Nanobody replacements against a Neisseriales helix-turn-helix domain protein

The starting design was a 112-residue nanobody that sat against a largely helical patch of a helix-turn-helix domain protein from Neisseriales, using all three CDRs and part of its framework. Structures and outcomes here are computer predictions, with binding judged from a modelled interface rather than measured.

Target sequence: MPKRNLLKLSPLPIEARFALEALGERITQARKERRLSQREVAEMLGISKTTYVSIEHGRDSAQIGHYARAVWLLDVPGTFLPVPEDDVLALEKGKP

Starting nanobody: EVQLVESGGGLVQAGGSLRLSCVASGIIVELVPMAWYRQPPGNERDWVATILGEELNYADSVKGRFTVSRDNAKNTLYLQMNSLEPEDTATYYCWDIQRNIWGQGTLVTVSS

Predicted structure:
């Protein structure tokens, strides 16, 4: 396999870091509302507890796919995941 | 409206078996993460098992004795409980994790 050169990325701007931390906090609250431990959620997602804790802290080194799975599993509010077509049609035609 | 209805609980002797059912409406059990929890008398709810697509995870206390399965045609989740012990006595609940909706529960009593 050819060796790839990885670009060293600049640290996140403070606003982007705050956005990730806010997402991590929303994930944390969704877990707590369900009375789940971090270990339980990590097991449900098929990742290590250390990796899951990184997500709750909003670390930019955690894979975006892990964030997406956590948001999906815990139904965290936001536009991170696609909206089903039926829900889009409901929003366009009238308020529920 | 999401509704989950557990059934199949009852009185059983230690060493016996029971199969619990959770019939769902308003969701498709094949497509969403579901869990079984139990609440022993006078205690908090304890995790029993989770089904996430094809992935099954069990609490250590029930591994090898309990099995989760589903019947997609009946939109029903099952918990097969074998080698039951008095400590398995509890009200058993199914749970829609995403919607945070619980069923009403079904009581399992295991006598010595």
């Amino acid at each position: 396999m050819p060796k790839r050169n990885l670009l060293k990325l600049s640290p996140l701007p403070i606003e982007a870091r705050f956005a990730l931390e806010a997402l991590g906090e929303r994930i944390t609250q969704a877990r707590k509302e369900r009375r789940l431990s971090q270990r339980e959620v990590a097991e449900m997602l098929g990742i290590s507890k250390t990796t899951y804790v990184s997500i709750e802290h909003g670390r930019d080194s955690a894979q975006i796919g892990h964030y997406a799975r956590a948001v999906w599993l815990l139904d965290v509010p936001g536009t991170f995941l696609p909206v089903p077509e039926d829900d889009v049609l409901a929003l366009e035609k009238g308020k529920p | 409206e999401v509704q989950l209805v557990e059934s199949g609980g009852g009185l059983v002797q230690a060493g016996g078996s029971l199969r619990l059912s959770c019939v769902a409406s308003g969701i498709i059990v094949e497509l969403v993460p579901m869990a079984w929890y139990r609440q022993p008398p006078g205690n908090e709810r304890d995790w029993v098992a989770t089904i996430l697509g094809e992935e099954l995870n069990y609490a250590d206390s029930v591994k090898g004795r309990f099995t989760v399965s589903r019947d997609n045609a009946k939109n029903t989740l099952y918990l097969q409980m074998n080698s039951l012990e008095p400590e398995d006595t509890a009200t058993y609940y199914c749970w829609d994790i995403q919607r945070n909706i619980w069923g009403q529960g079904t009581l399992v009593t295991v006598s010595s």

Residues are numbered sequentially along each chain, not by an antibody scheme. The binder's Pro33 (CDR1), Thr50 and Leu52 (CDR2) covered the target's hydrophobic Met44, Trp72 and Leu73. In CDR3, Trp95, Ile97, Gln98 and Asn100 gathered around target Arg34, while framework Tyr37 hydrogen-bonded to target Glu40. Each mutant was compared with the parent sequence, meaning the best binder up to that point.

The first mutant combined Val32Pro in CDR1 with Trp95Tyr in CDR3, and predicted binding was greatly improved. Position 32 made no steady contact before or after. Trp95 had lain against target Arg34 and Leu36, which the smaller tyrosine only grazed, and binder Tyr37 gained packing against target Glu40. These contacts hardly explained so large a gain. Both replacements entered the parent sequence.

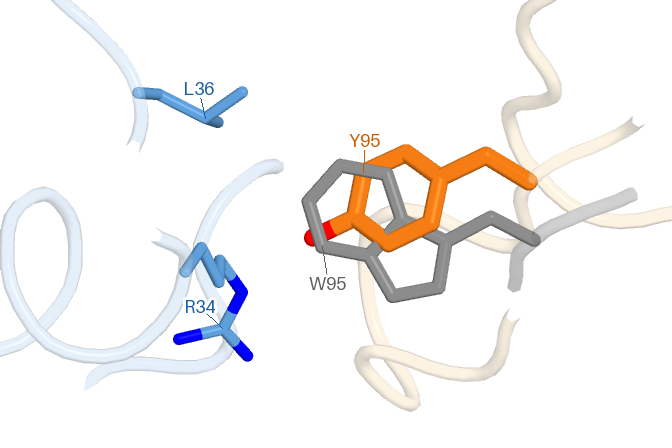
Trp95Tyr beside target Arg34 and Leu36, with the old side chain gray, the new one orange and the target's residues blue. Throughout, dashed lines are the polar contacts of just the one model drawn; the text goes by what most predictions agree on, which may be fewer bonds.

Glu55Met in CDR2 left predicted binding essentially unchanged. A salt bridge to target Arg69 gave way to nonpolar contact with target Leu45, and binder Tyr37 lost its packing on Glu40. Gains and losses may have cancelled, and Glu55 stayed.

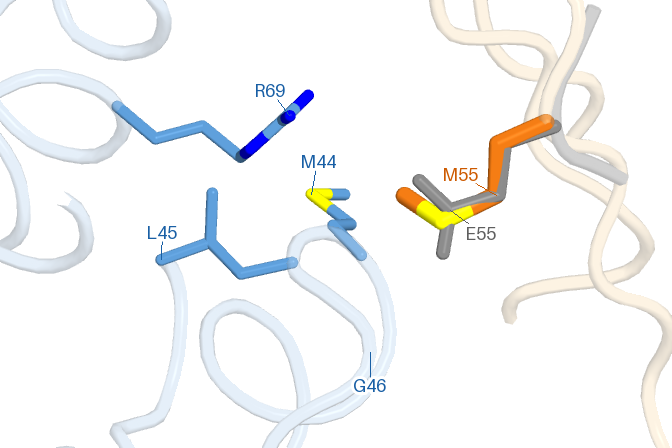
Glu55Met with target Met44, Leu45, Gly46 and Arg69.

Tyr95Lys with Asn100Glu, both in CDR3, was strongly disfavored by the calculation. Both original residues had been next to target Arg34, but the mutant could not be placed reliably. A lysine near that arginine may have been repelled, although either replacement could have been responsible.

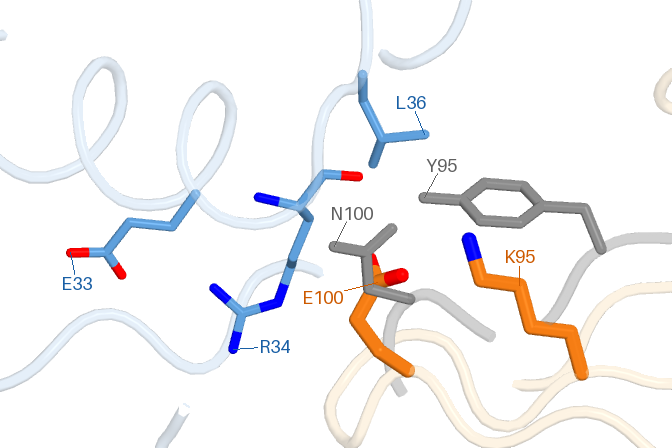
Asn100Glu and Tyr95Lys with target Glu33, Arg34 and Leu36.

For Leu31Val and Pro33Ala in CDR1, the predicted effect was positive. Position 31 had no steady contact in either form. Ala33 kept the proline's contact with target Trp72 and gave up Leu73, while binder Pro32 and Gln98 gained packing against Trp72. The smaller residue may have let its neighbors settle around the indole ring. Both replacements were carried forward.

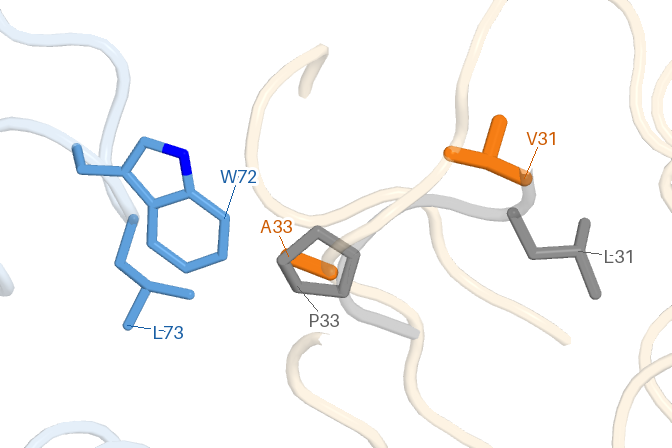
Pro33Ala and Leu31Val with target Trp72 and Leu73.

Glu55Leu in CDR2 with Ile97Trp in CDR3 was far inferior by the score, and no dependable complex emerged. Ile97 had fitted against target Met44 and Leu73, its backbone hydrogen-bonded to Arg34. Since Glu55's salt bridge had earlier proved dispensable, crowding by the tryptophan seemed the likelier cause.

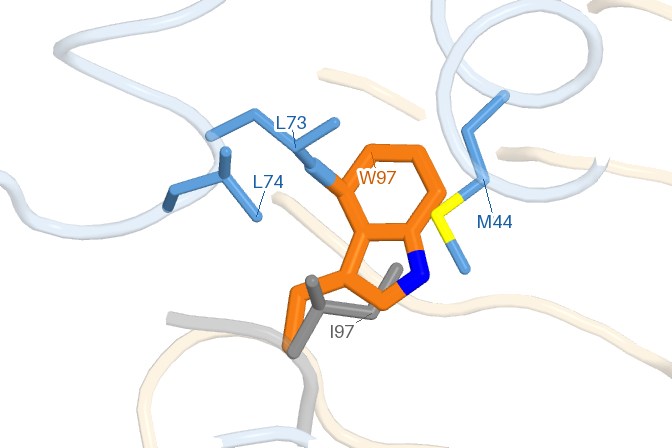
Ile97Trp with target Met44, Leu73 and Leu74.

Thr50Leu alone, in CDR2, improved predicted binding. Both residues touched target Met44, but leucine's larger, wholly nonpolar side chain probably suited the methionine better. Framework Asp46 gained a salt bridge to target Arg39, while also nearing the like charges of Glu40 and Glu43. Binder Leu52 and Gln98 lost some packing. Leu50 joined the parent sequence.

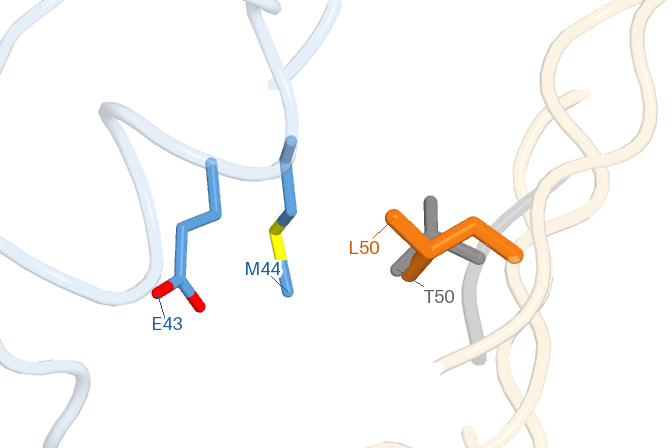
Thr50Leu with target Glu43 and Met44.

Ala33Pro and Tyr95Trp restored two starting residues, and the predicted effect was strongly negative. Proline regained target Leu73 and tryptophan again pressed against Arg34 and Leu36, but binder Asp46 lost its salt bridge. Extra local contact may have come at the expense of the overall fit.

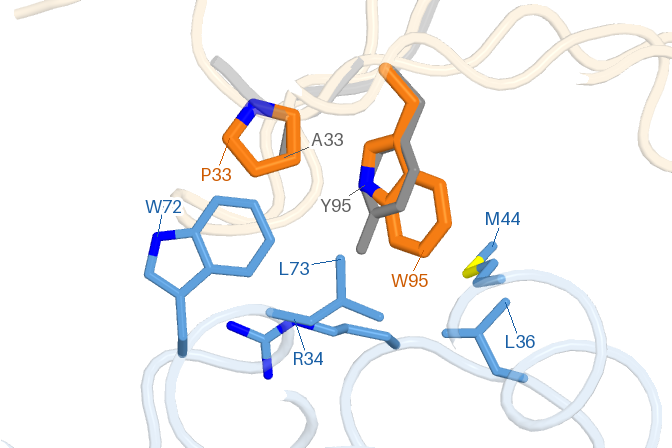
Tyr95Trp and Ala33Pro with target Arg34, Leu36, Met44, Trp72 and Leu73, the old binder laid onto the new pose.

Pairing Leu50Thr with Tyr95Trp sharply reduced predicted binding. Trp95 recovered its packing on target Arg34 and Leu36, but Thr50 had no steady hold on Met44. Binder Glu55 bridged to target Arg69 as Asp46 let go of Arg39. The result fitted the earlier preference for leucine, without isolating the tryptophan's share.

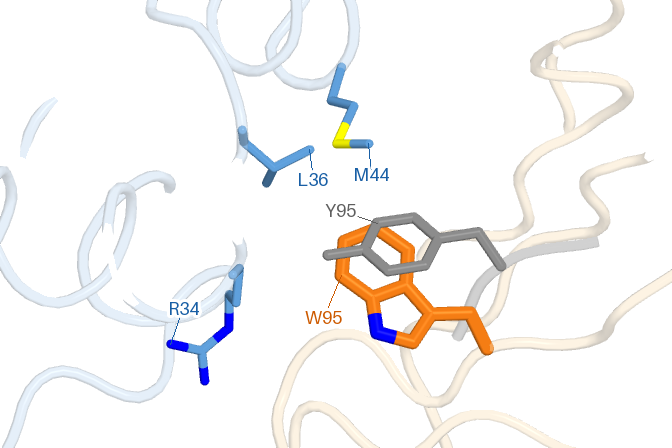
Tyr95Trp with target Arg34, Leu36 and Met44.

The calculation heavily disfavored Ala33Thr in CDR1 with Asn100Gly in CDR3, leaving the pose uncertain. Ala33 had rested on target Trp72, where a branched residue might not fit. Asn100 had lain along target Arg34 and hydrogen-bonded to the backbone of target Glu33, and glycine had no side chain to offer there.

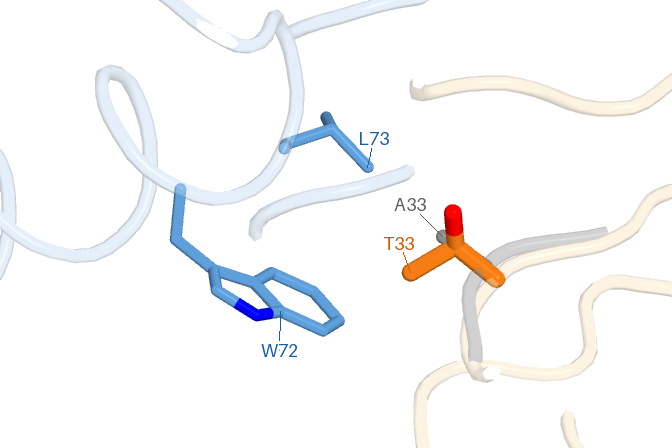
Ala33Thr with target Trp72 and Leu73, the mutant laid onto the earlier design's pose.

With Pro32Ser in CDR1 and Arg99Ser in CDR3, predicted binding was much reduced. Serine lost the proline's contact with target Trp72, although binder Gln98 gained one. Position 99 had no steady contact either way, which pointed tentatively to the loss of proline's nonpolar, loop-stiffening ring.

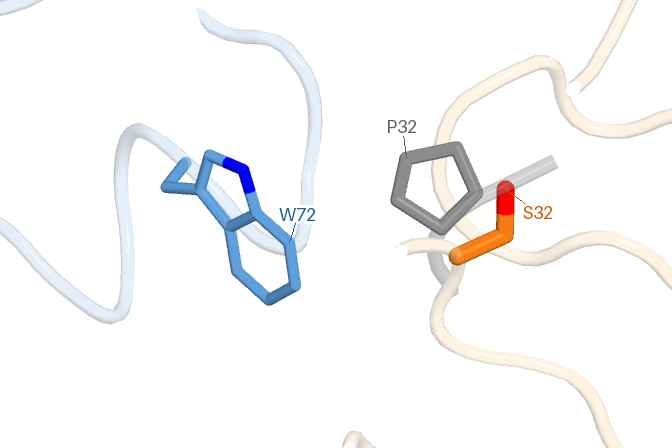
Pro32Ser with target Trp72.

Gly53Tyr in CDR2 with Tyr95Leu had a large negative predicted effect. Tyr53 lay against target Trp72, which glycine had only brushed, but Leu95 made no steady contact and the binder shifted. Its Asp46 lost the salt bridge, and its Arg45 approached the like-charged target Arg35. The added ring may have pushed the binder out of place.

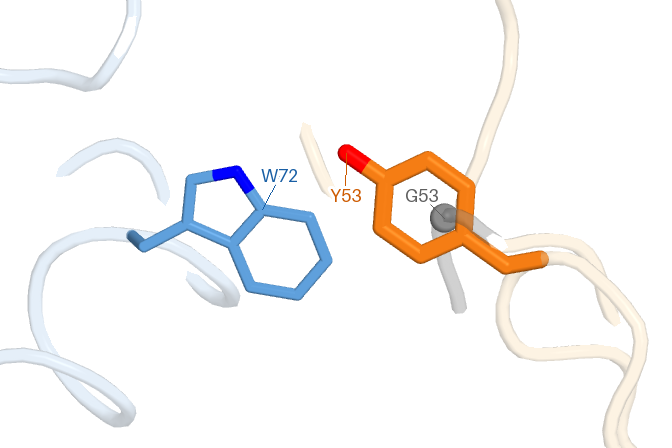
Gly53Tyr with target Trp72.

The CDR3 mutant carrying Tyr95Thr and Ile97Val was markedly inferior by the score and had no trustworthy pose. Both side chains shrank, perhaps leaving too little to meet target Arg34 and Leu36 at position 95, or Met44 and Leu73 at position 97.

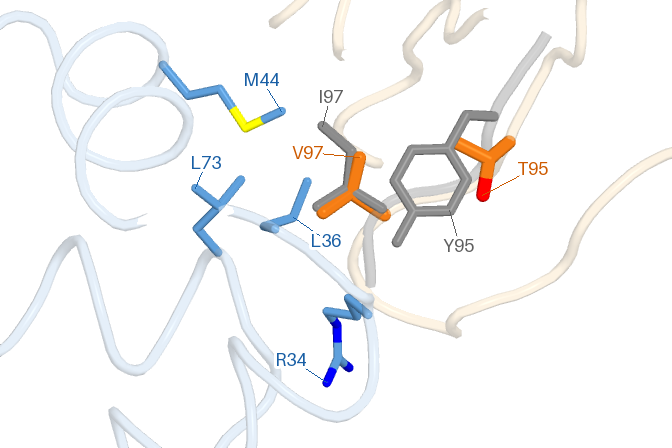
Ile97Val and Tyr95Thr with target Arg34, Leu36, Met44 and Leu73.

Tyr95Met together with Asn100Asp reduced predicted binding. Met95 packed against target Arg34 but lost tyrosine's light touch on Leu36. Asp100 stayed against Arg34 without the hydrogen bond to target Glu33's backbone, plausibly because aspartate lacks asparagine's amide donor.

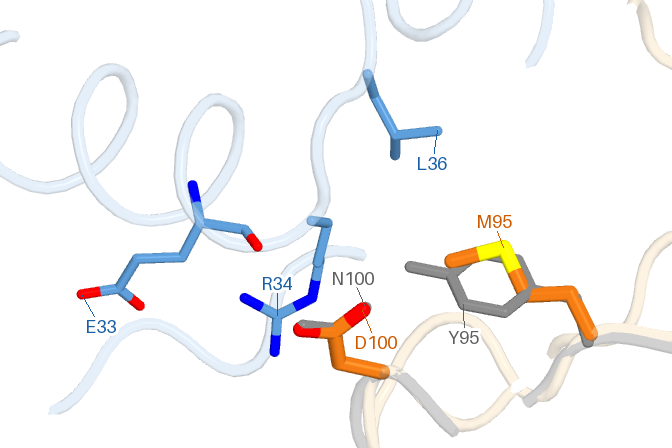
Asn100Asp and Tyr95Met with target Glu33, Arg34 and Leu36.

Pro32Ser combined with Leu50Thr was strongly disfavored by the calculation. Ser32 only skimmed target Trp72, while Thr50 still reached Met44. Binder Trp47 and Asn57 gained contacts with Met44, and the Glu55 salt bridge appeared as that of Asp46 vanished. These gains apparently could not offset making two nonpolar positions polar.

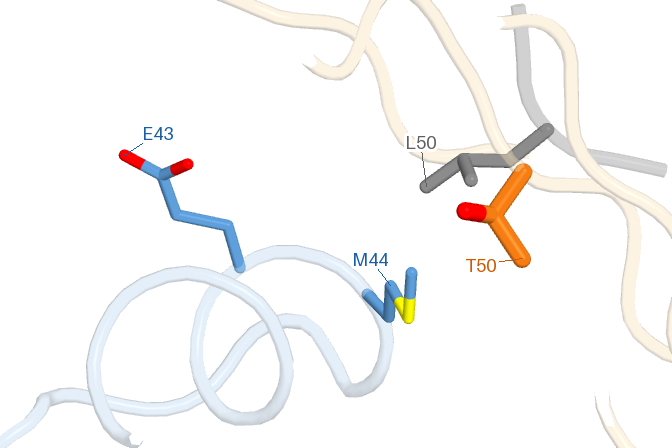
Leu50Thr with target Glu43 and Met44.

The predicted effect of Leu50Arg and Gly53Trp, both in CDR2, was strongly negative. Arg50 kept contact with target Met44 and formed salt bridges to Glu40 and Glu43, and Trp53 lay against Trp72. However, binder Tyr37 lost its hydrogen bond to Glu40 and its contact with Met44, and Ala33 came away from Trp72. The bulky newcomers seemed to displace existing interactions.

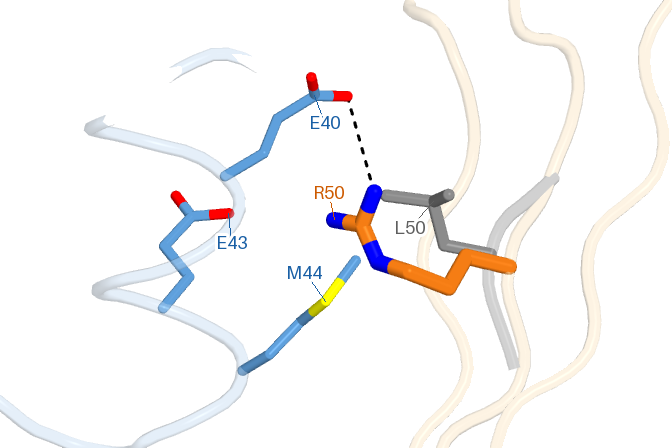
Leu50Arg with target Glu40, Glu43 and Met44, the old binder laid onto the new pose.

Predicted binding fell steeply for Ala33Asp with Ile97Met, and the complex could not be modelled with confidence. Aspartate put a charge where alanine had met target Trp72, and flexible methionine may have fitted Met44 and Leu73 less well than isoleucine.

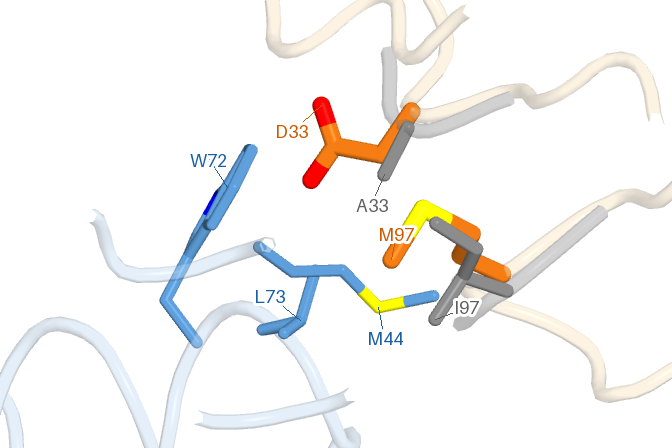
Ile97Met and Ala33Asp with target Met44, Trp72 and Leu73, the mutant laid onto the earlier design's pose.

Leu52Ile in CDR2 with Arg99Lys in CDR3 was superior by the score. Ile52 kept leucine's contact with target Trp72 but gave up Met44, and Lys99 lightly touched Arg34, where arginine had made no steady contact. Binder Gln98 gained packing against Trp72 and Leu73, which may explain the benefit. Both replacements were kept.

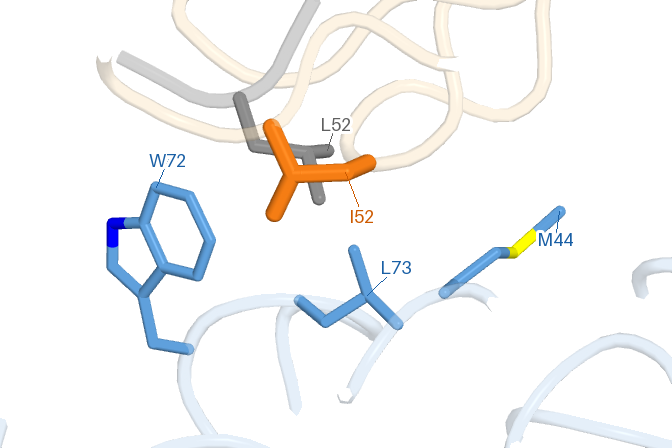
Leu52Ile with target Met44, Trp72 and Leu73.

That mutant was the best overall, with a confidently modelled interface and predicted binding greatly improved over the start. It carried Leu31Val, Val32Pro, Pro33Ala, Thr50Leu, Leu52Ile, Trp95Tyr and Arg99Lys.

Final nanobody: EVQLVESGGGLVQAGGSLRLSCVASGIIVEVPAMAWYRQPPGNERDWVALIIGEELNYADSVKGRFTVSRDNAKNTLYLQMNSLEPEDTATYYCYDIQKNIWGQGTLVTVSS

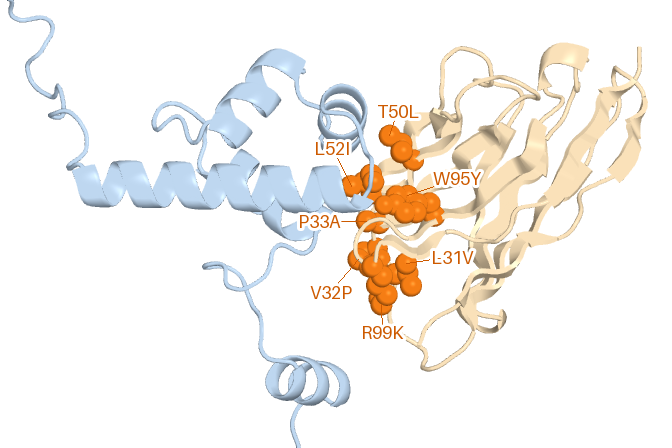
The final complex, with the target pale blue, the binder pale orange and side chains that differ from the start as orange spheres.

For this target, the predictions favored modest nonpolar side chains over the hydrophobic patch: binder Pro32, Ala33 and Ile52 on Trp72, Leu50 on Met44, and Ile97 on Met44 and Leu73. In CDR3 they favored Tyr95 beside target Leu36, backbone hydrogen bonds from Ile97 and Gln98 to Arg34, and neutral amides at 98 and 100 reaching the backbones of target Trp72 and Glu33. Framework Tyr37, Asp46 and Trp47 supplied polar partners for target Glu40, Arg39 and Glu43, respectively.

The predictions disfavored mutants with aromatic bulk at binder position 53, polar residues at 32, 33 or 50, or any tested departure from Tyr95, Ile97 or Asn100. Of the favored replacements, only Thr50Leu was tested alone, so most of these preferences are inferences from pairs. Added salt bridges or packing did not by themselves improve predicted binding, and preserving the fit around target Arg34, Met44 and Trp72 appeared to matter more.